# Nanobody substitutions against a DUF4085 domain-containing protein from Bacillales

Target sequence: MKYLLYELHLAQNMDGTNDEELDKLDNQWMENAKKYKEVFNTLSDRLPQDIFNRFNSWGFHDYRLIKIEIEHKSLLHSNIHFTVSSDDVWILSFDNVSFFQFQHLNYDNDKPINNREIDDWLFEELLPINESTLSFEVILSSGGNILLHFPDKSVSMKKLK

Starting nanobody, numbered sequentially along the chain: EVQLVESGGGLVQPGGSLRLSCAASDYRIRLRNMGWYRQAPGKGREFVAAINTIDQTLYADSVKGRFTISRDNSKNTVYLQMNSLRAEDTAVYYCAAAPSDSRIPDYWGQGTQVTVSS

Here is the predicted structure of the unmutated complex.
Amino acid sequence: MKYLLYELHLAQNMDGTNDEELDKLDNQWMENAKKYKEVFNTLSDRLPQDIFNRFNSWGFHDYRLIKIEIEHKSLLHSNIHFTVSSDDVWILSFDNVSFFQFQHLNYDNDKPINNREIDDWLFEELLPINESTLSFEVILSSGGNILLHFPDKSVSMKKLK
Amino acid sequence: EVQLVESGGGLVQPGGSLRLSCAASDYRIRLRNMGWYRQAPGKGREFVAAINTIDQTLYADSVKGRFTISRDNSKNTVYLQMNSLRAEDTAVYYCAAAPSDSRIPDYWGQGTQVTVSS
């Protein structure tokens, strides 16, 4: 993450932080959020409109990550699908992915193994890498992350119900 | 302990406007996902609007384009600007706070009555 730093999120929520330290953390978080919003707004014609509108709002914040599917299309490209669930269920799909990293930290939950969620989806960043390629990063509640690179407009979402 | 106090409710004619305020005490609202919910007589409590810790907003379809959620961190206050009010908007409006990593509120205000009637 470049702007929505997990370290700031954790520090803002620590017990015992005094008011002066909280003011500094809050100001840094809000400054970073403003910078991110400025960058994100430059992407309006590099993303499908429904995707831009979704991530200009809450995206999939607090959805459970149920499933990750990786389809090899060639030696250099994969299609990647994320199934996320809350009151509704969505598939978020990236085509022609050229870089994919997933740090998975198992965290304790009480669900059966055959019905277990992978992690909880916290914050997303969509950033330009260059004039034709974007990055997508997610911070997960466990402290894990997803990072991938994909071509402009090569992302879609579908509601499963 | 978080305390949320709503104000600005009242009686208004259809097509009118109201601005609700929610003042928080003992707690910084910028560390929370803040929201407005409403409950009409004989109905369940329904989601109206929310704002997260990076000022991204979320609205129920029934209020999109008419209602605006905002916050003023210097006053520790969340607002709901309600425009083009309809009879169907008549309800008790509740301010709510959720942890920054959750959509599910853990603190609720007492509510303020909004009545839309000619």
């Amino acid at each position: 993450m470049k702007y929505l730093l997990y370290e700031l999120h954790l520090a803002q929520n620590m017990d015992g932080t005094n008011d002066e330290e909280l003011d500094k953390l809050d100001n840094q978080w809000m400054e970073n959020a403003k910078k991110y919003k400025e960058v994100f707004n430059t992407l309006s014609d590099r993303l499908p409109q429904d995707i831009f509108n979704r991530f200009n709002s809450w995206g999939f914040h607090d959805y459970r990550l149920i499933k990750i599917e990786i389809e090899h299309k060639s030696l250099l490209h994969s299609n990647i699908h994320f199934t996320v669930s809350s009151d509704d269920v969505w598939i978020l799909s990236f085509d022609n992915v050229s870089f994919f990293q997933f740090q998975h930290l198992n965290y304790d939950n009480d669900k059966p193994i055959n019905n277990r969620e992978i992690d909880d989806w916290l914050f997303e960043e969509l950033l330009p890498i260059n004039e034709s390629t974007l990055s997508f990063e997610v911070i997960l509640s466990s402290g894990g992350n997803i990072l991938l690179h994909f071509p402009d407009k090569s992302v879609s979402m579908k509601k499963l119900k | 302990e978080v305390q949320l106090v709503e104000s600005g409710g009242g009686l208004v004619q259809p097509g009118g406007s109201l601005r609700l305020s929610c003042a928080a005490s003992d707690y910084r609202i910028r560390l929370r996902n803040m929201g407005w919910y409403r409950q009409a007589p004989g109905k369940g409590r329904e989601f109206v609007a929310a704002i997260n810790t990076i000022d991204q907003t979320l609205y129920a379809d029934s209020v999109k384009g008419r209602f605006t959620i905002s916050r003023d961190n210097s006053k520790n206050t969340v607002y709901l600007q309600m425009n083009s009010l309809r009879a169907e908007d008549t309800a008790v409006y509740y301010c709510a706070a959720a942890p920054s990593d959750s959509r599910i509120p853990d603190y609720w205000g007492q509510g303020t009555q909004v009545t839309v009637s000619s």

Every structure and binding outcome here comes from prediction, and nothing has been measured.

## 1. Ile104Asp

What does Ile104Asp do in the nanobody's CDR3?

The predicted effect is positive, and this variant becomes the running best. Isoleucine has no consistent contact with the target, while aspartate lies near the target's Asp62. Like charges ordinarily repel, so the contacts do not explain the gain.

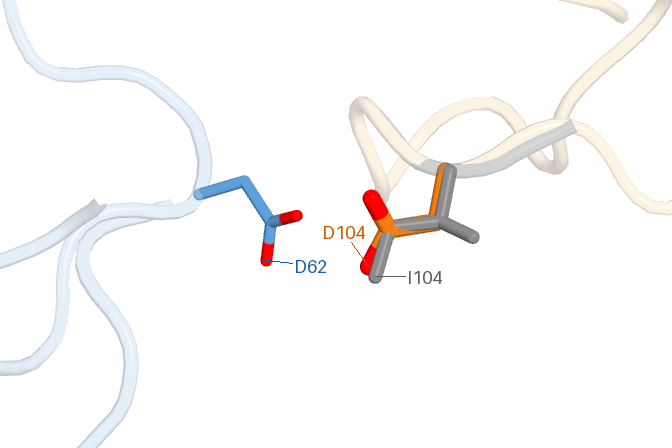
Ile104Asp beside target Asp62, with the old side chain in gray, the new one in orange and the target in blue. Here and below, any dashes link polar atoms that lie close in one sampled model; the text goes by what most predictions agree on, which may be fewer bonds.

## 2. Leu58Val

With Asp104 in place, how does Leu58Val in CDR2 fare?

Computed binding goes down. Both side chains rest against Trp58 in a target loop, and the nanobody's Arg28 adds contact with target Asp19. Valine is shorter and branches closer to the backbone, so it may fit the tryptophan ring less well.

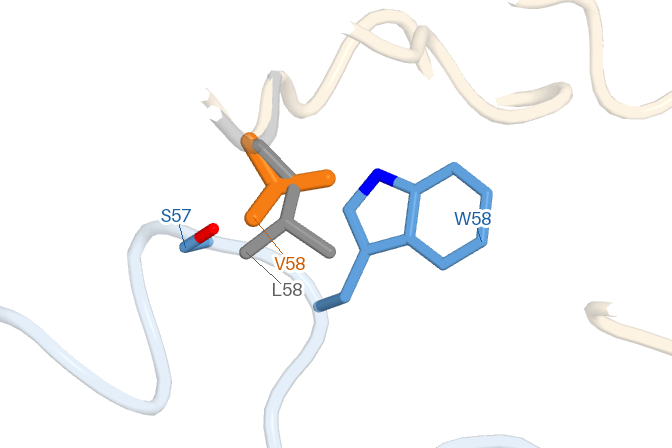
Leu58Val with target Ser57 and Trp58.

## 3. Ser100Gln

What follows from Ser100Gln in CDR3?

Computed binding is essentially unchanged, and serine stays. Glutamine keeps the backbone hydrogen bond to target His61, adds hydrogen bonds to His9 and Asn13, and touches His9 and Phe123. Possibly offsetting this, the nanobody's Arg28 and Asn33 lose their hydrogen bonds to the target's Asp19 backbone and His61, respectively.

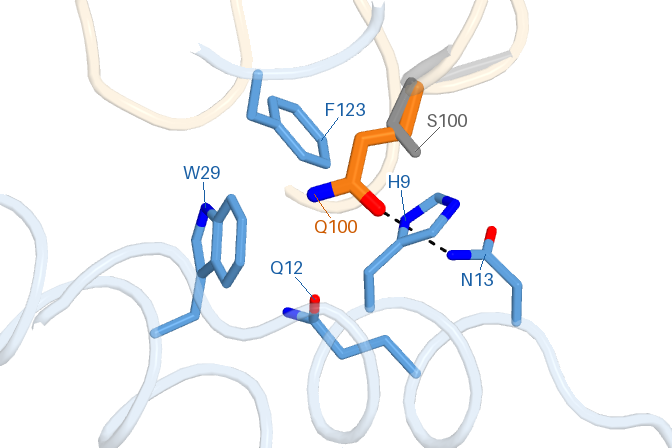
Ser100Gln with target His9, Gln12, Asn13, Trp29 and Phe123.

## 4. Ser100Leu

How does Ser100Leu compare with the running best?

It gives a predicted loss. Leucine lies against target Phe123, and the nanobody's Arg30 reaches target Met30, but neither the backbone at position 100 nor Asn33 still bonds to target His61. Nonpolar packing seems a poor substitute for polar contacts here.

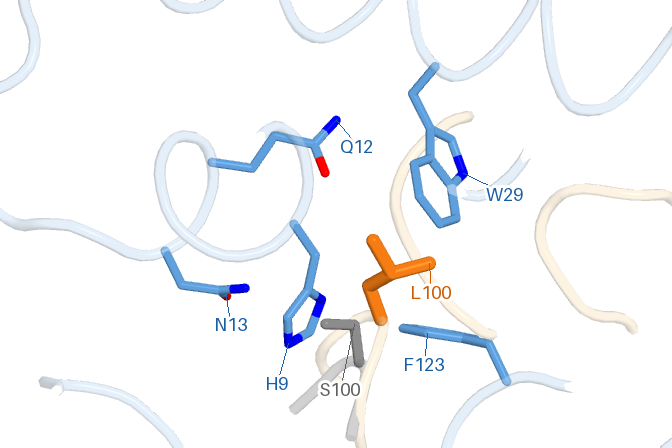
Ser100Leu with target His9, Gln12, Asn13, Trp29 and Phe123.

## 5. Arg103Phe

What happens with Arg103Phe, also in CDR3?

The modelled interface deteriorates sharply. Although near the like-charged target Arg54, the arginine packs against Trp58 and Asp62, hydrogen-bonds to the His61 backbone and uses its own backbone to bond to Asp62. Phenylalanine has no side-chain donor, which may matter, but this variant cannot be placed reliably enough to read its contacts.

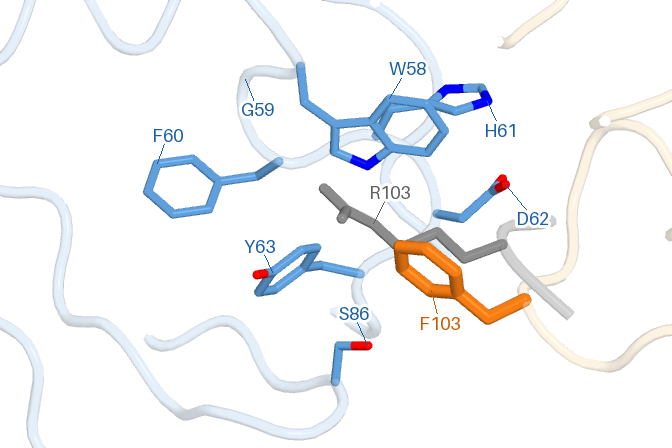
Arg103Phe with target Trp58, Gly59, Phe60, His61, Asp62, Tyr63 and Ser86.

## 6. Ser100Ile

What does Ser100Ile do to the same loop?

The predicted effect is negative. Isoleucine preserves serine's backbone bond to target His61 and adds contact with Phe123. Losing that bond therefore cannot be the whole explanation for leucine's result; a nonpolar side chain may simply suit this site poorly.

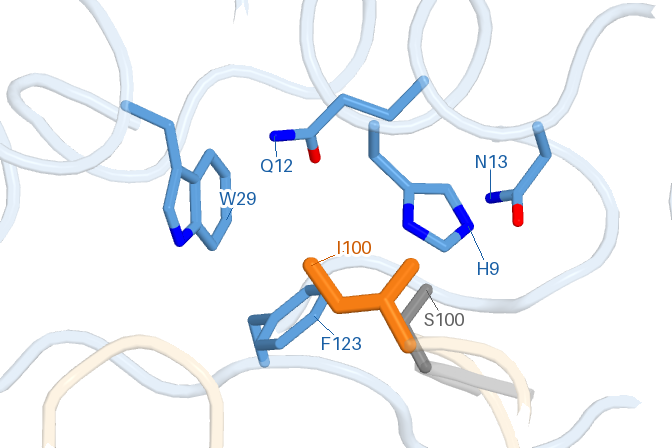
Ser100Ile with target His9, Gln12, Asn13, Trp29 and Phe123.

## 7. Gln56Arg

How does the complex respond to Gln56Arg in CDR2?

The modelled interface improves, making Ile104Asp + Gln56Arg the running best. Glutamine hydrogen-bonds to the target backbone at Phe55 and Ser57, whereas arginine bonds to Asn56. Both pack against Asn56 and Ser57 and bond to Trp58 through their backbone. Elsewhere, the nanobody's Arg30 stops packing against target Asp26. No salt bridge appears, so arginine's reach and hydrogen-bond geometry may matter more than its charge.

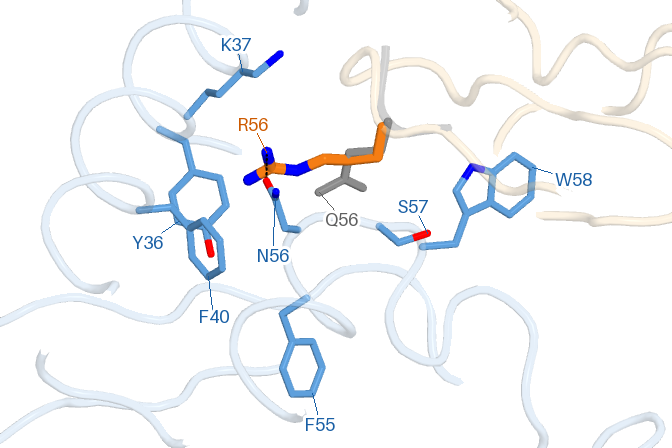
Gln56Arg with target Tyr36, Lys37, Phe40, Phe55, Asn56, Ser57 and Trp58.

## 8. Leu58Ile

On this new background, what is the effect of Leu58Ile in CDR2?

A predicted loss results. Isoleucine matches leucine in size and still touches target Trp58. Like valine, however, it branches at the beta carbon, suggesting that shape matters against this ring.

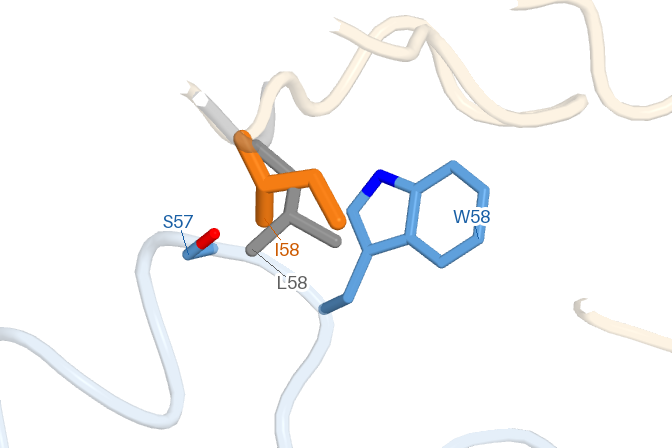
Leu58Ile with target Ser57 and Trp58.

## 9. Asn52Trp

What comes of Asn52Trp in CDR2?

Computed binding goes down steeply. Asparagine touches target Trp58, and tryptophan extends that contact to His61 and Phe123. The nanobody's Arg30 also gains packing and a salt bridge with target Asp26, and Arg56 meets target Tyr36. However, nanobody Thr53 loses its backbone bond to target Trp29, so the large ring may be displacing its neighbour.

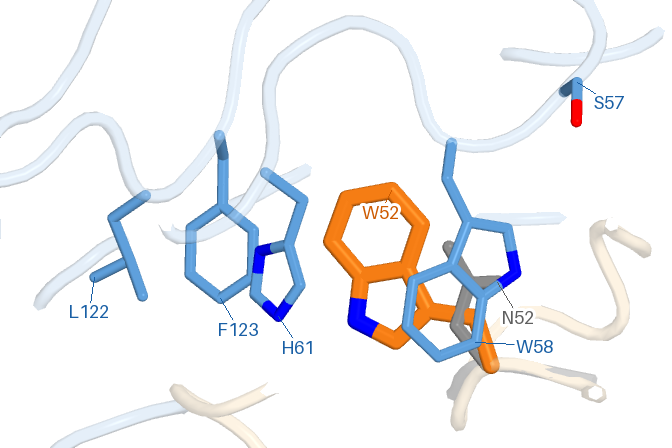
Asn52Trp with target Ser57, Trp58, His61, Leu122 and Phe123.

## 10. Ala50Thr

Where does Ala50Thr, at the start of CDR2, leave the design?

The modelled interface deteriorates, even though the nanobody's Arg30 gains a salt bridge to target Asp26. Alanine and threonine both contact target Trp58. The contacts give no clear cause, though a larger, polar group may sit less comfortably against the ring.

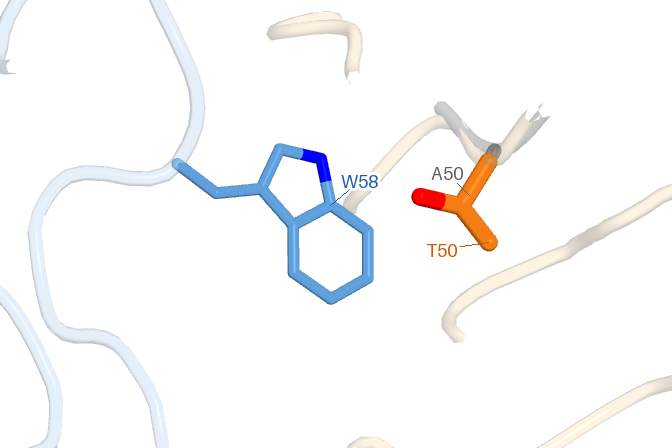
Ala50Thr with target Trp58.

## 11. Pro99Ser

What does Pro99Ser change in CDR3?

It brings a large predicted loss. Neither residue contacts the target consistently, yet the nanobody's Arg56 and Ser100 lose their backbone bonds to target Trp58 and His61. New contacts, including nanobody Asn33 with target Asp62 and Asn52 with target His61, do not compensate. Proline restricts the backbone and probably holds CDR3 in a useful shape.

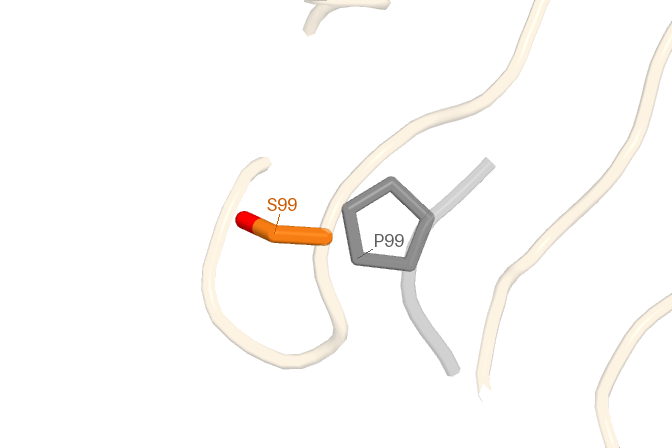
Pro99Ser, with no target residue near enough to draw.

## 12. Ser102Met

How does Ser102Met in CDR3 turn out?

The predicted effect is strongly negative. Serine only grazes target His61 and Asp62; methionine meets Trp58 instead, and the nanobody shifts on the target. Its Arg28 and Arg30 gain salt bridges to target Asp19 and Asp26, but the backbone bonds from Arg56 and Ser100 disappear. The longer side chain may not fit the original arrangement.

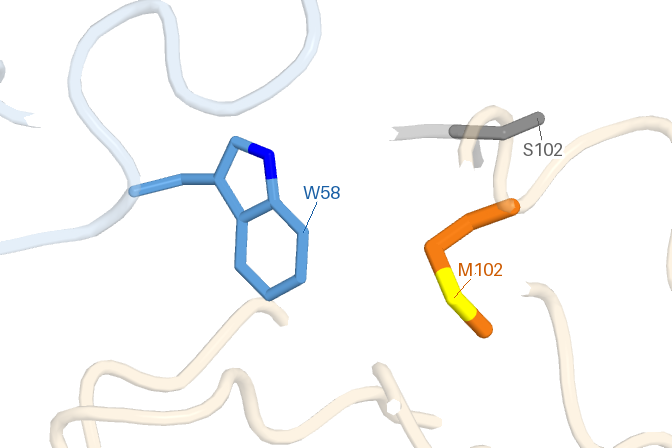
Ser102Met with target Trp58, the old binder overlaid on the new pose.

## 13. Thr53Phe

What is the result of Thr53Phe in CDR2?

Computed binding goes down by a wide margin. Threonine hydrogen-bonds to Trp29, on a target helix, through both its backbone and its side chain. Phenylalanine replaces those bonds with packing against Trp29, Ala33 and Phe123. The nanobody's Ile54 leaves target Leu4 and Trp29, gaining a backbone bond to Lys37. The ring appears to disrupt a close fit suited to a small polar residue.

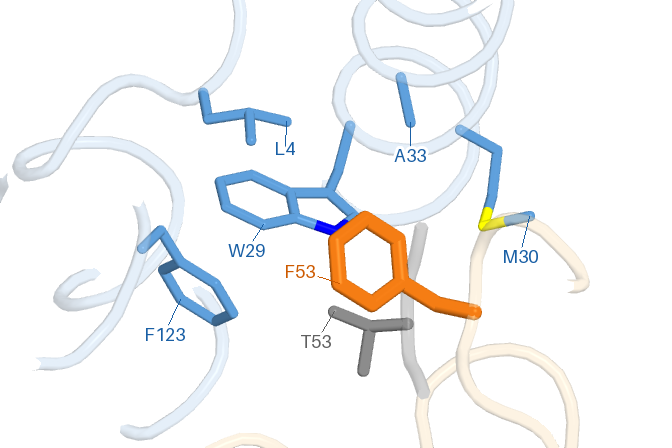
Thr53Phe with target Leu4, Trp29, Met30, Ala33 and Phe123.

## 14. Ser100Thr

What difference does Ser100Thr make in CDR3?

The outcome is a predicted loss. In the running best, serine bonds to target Asn13 as well as making the backbone bond to His61. Threonine keeps only the latter, and extra CDR1 contacts with target Asp19, Leu22 and Asp26 do not compensate. Reaching Asn13 may be what matters: serine can and glutamine does, while leucine, isoleucine and threonine make no such bond.

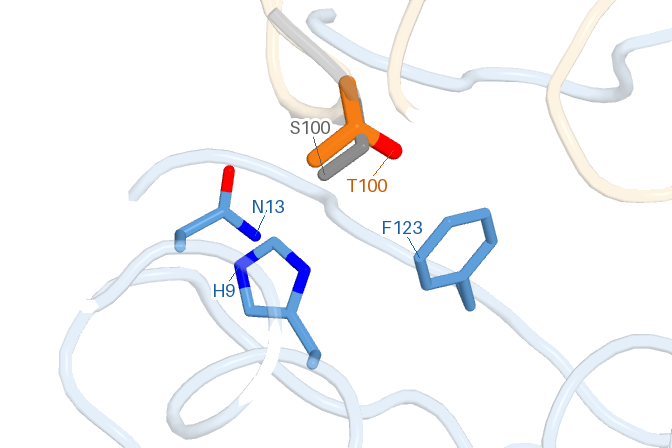
Ser100Thr with target His9, Asn13 and Phe123.

## 15. Arg103Pro

How does Arg103Pro in CDR3 affect the complex?

The modelled interface deteriorates severely. Proline still touches target Asp62 but lacks arginine's packing against Trp58 and Tyr63 and its hydrogen bonds to His61 and Asp62. The nanobody's Asn33 also loses its packing with target Trp58, and Arg56 its backbone bond there. Relief of the like-charge pairings at positions 103 and 104 is not enough. As with phenylalanine, losing a long hydrogen-bond donor is a plausible cause, and proline also lacks a backbone NH.

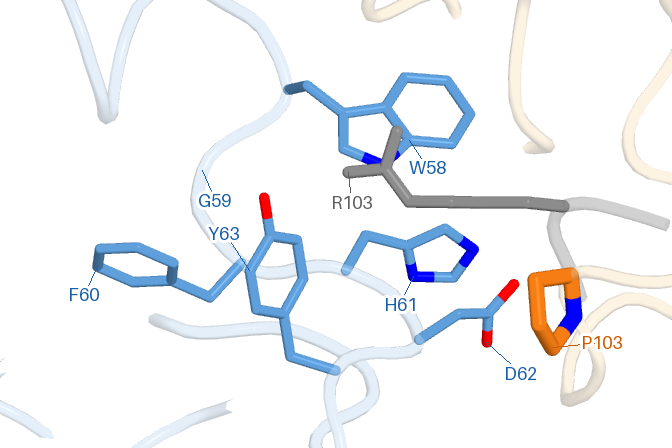
Arg103Pro with target Trp58, Gly59, Phe60, His61, Asp62 and Tyr63.

## The resulting design

The overall best is Ile104Asp + Gln56Arg. It shows a large predicted gain over the start, with moderate confidence in its modelled interface.

Final sequence: EVQLVESGGGLVQPGGSLRLSCAASDYRIRLRNMGWYRQAPGKGREFVAAINTIDRTLYADSVKGRFTISRDNSKNTVYLQMNSLRAEDTAVYYCAAAPSDSRDPDYWGQGTQVTVSS

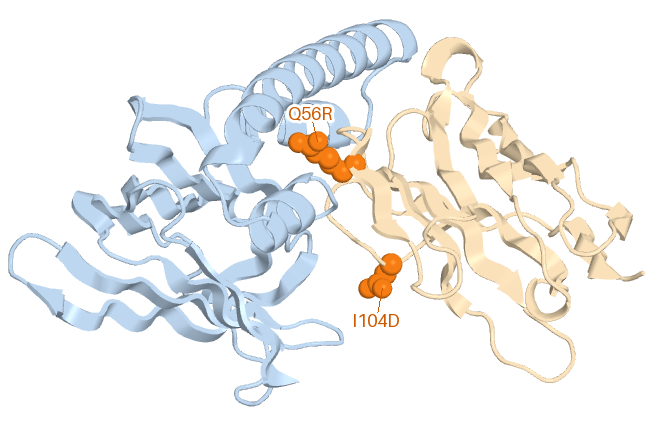
The final complex, with the target in pale blue, the nanobody in pale orange and the Ile104Asp + Gln56Arg side chains as orange spheres.

## What this target wants from a binder

The predictions favor a close fit around target Trp58, which is contacted by the nanobody's Asn33, Ala50, Asn52, Leu58 and Arg103. They prefer small residues at nanobody positions 50 and 52, and leucine over its beta-branched relatives at 58. In the rest of CDR2, they favor Thr53 bonding to target Trp29, which leaves nonpolar Ile54 against Leu4, Trp29 and Ala33, and a long donor, Arg56, reaching target Asn56.

In CDR3, the models favor rigid Pro99, a residue at 100 that can bond to target Asn13, small Ser102, and Arg103 engaging target His61 and Asp62. Aspartate is preferred to isoleucine at 104, for reasons the contacts leave open.

The predictions argue against added bulk at nanobody positions 52, 53 and 102, nonpolar residues at 100, and changes that break the backbone bonds to target Trp29, Trp58 or His61. CDR1 salt bridges seem a poor guide, since they appear in several losing variants and are absent from the final model.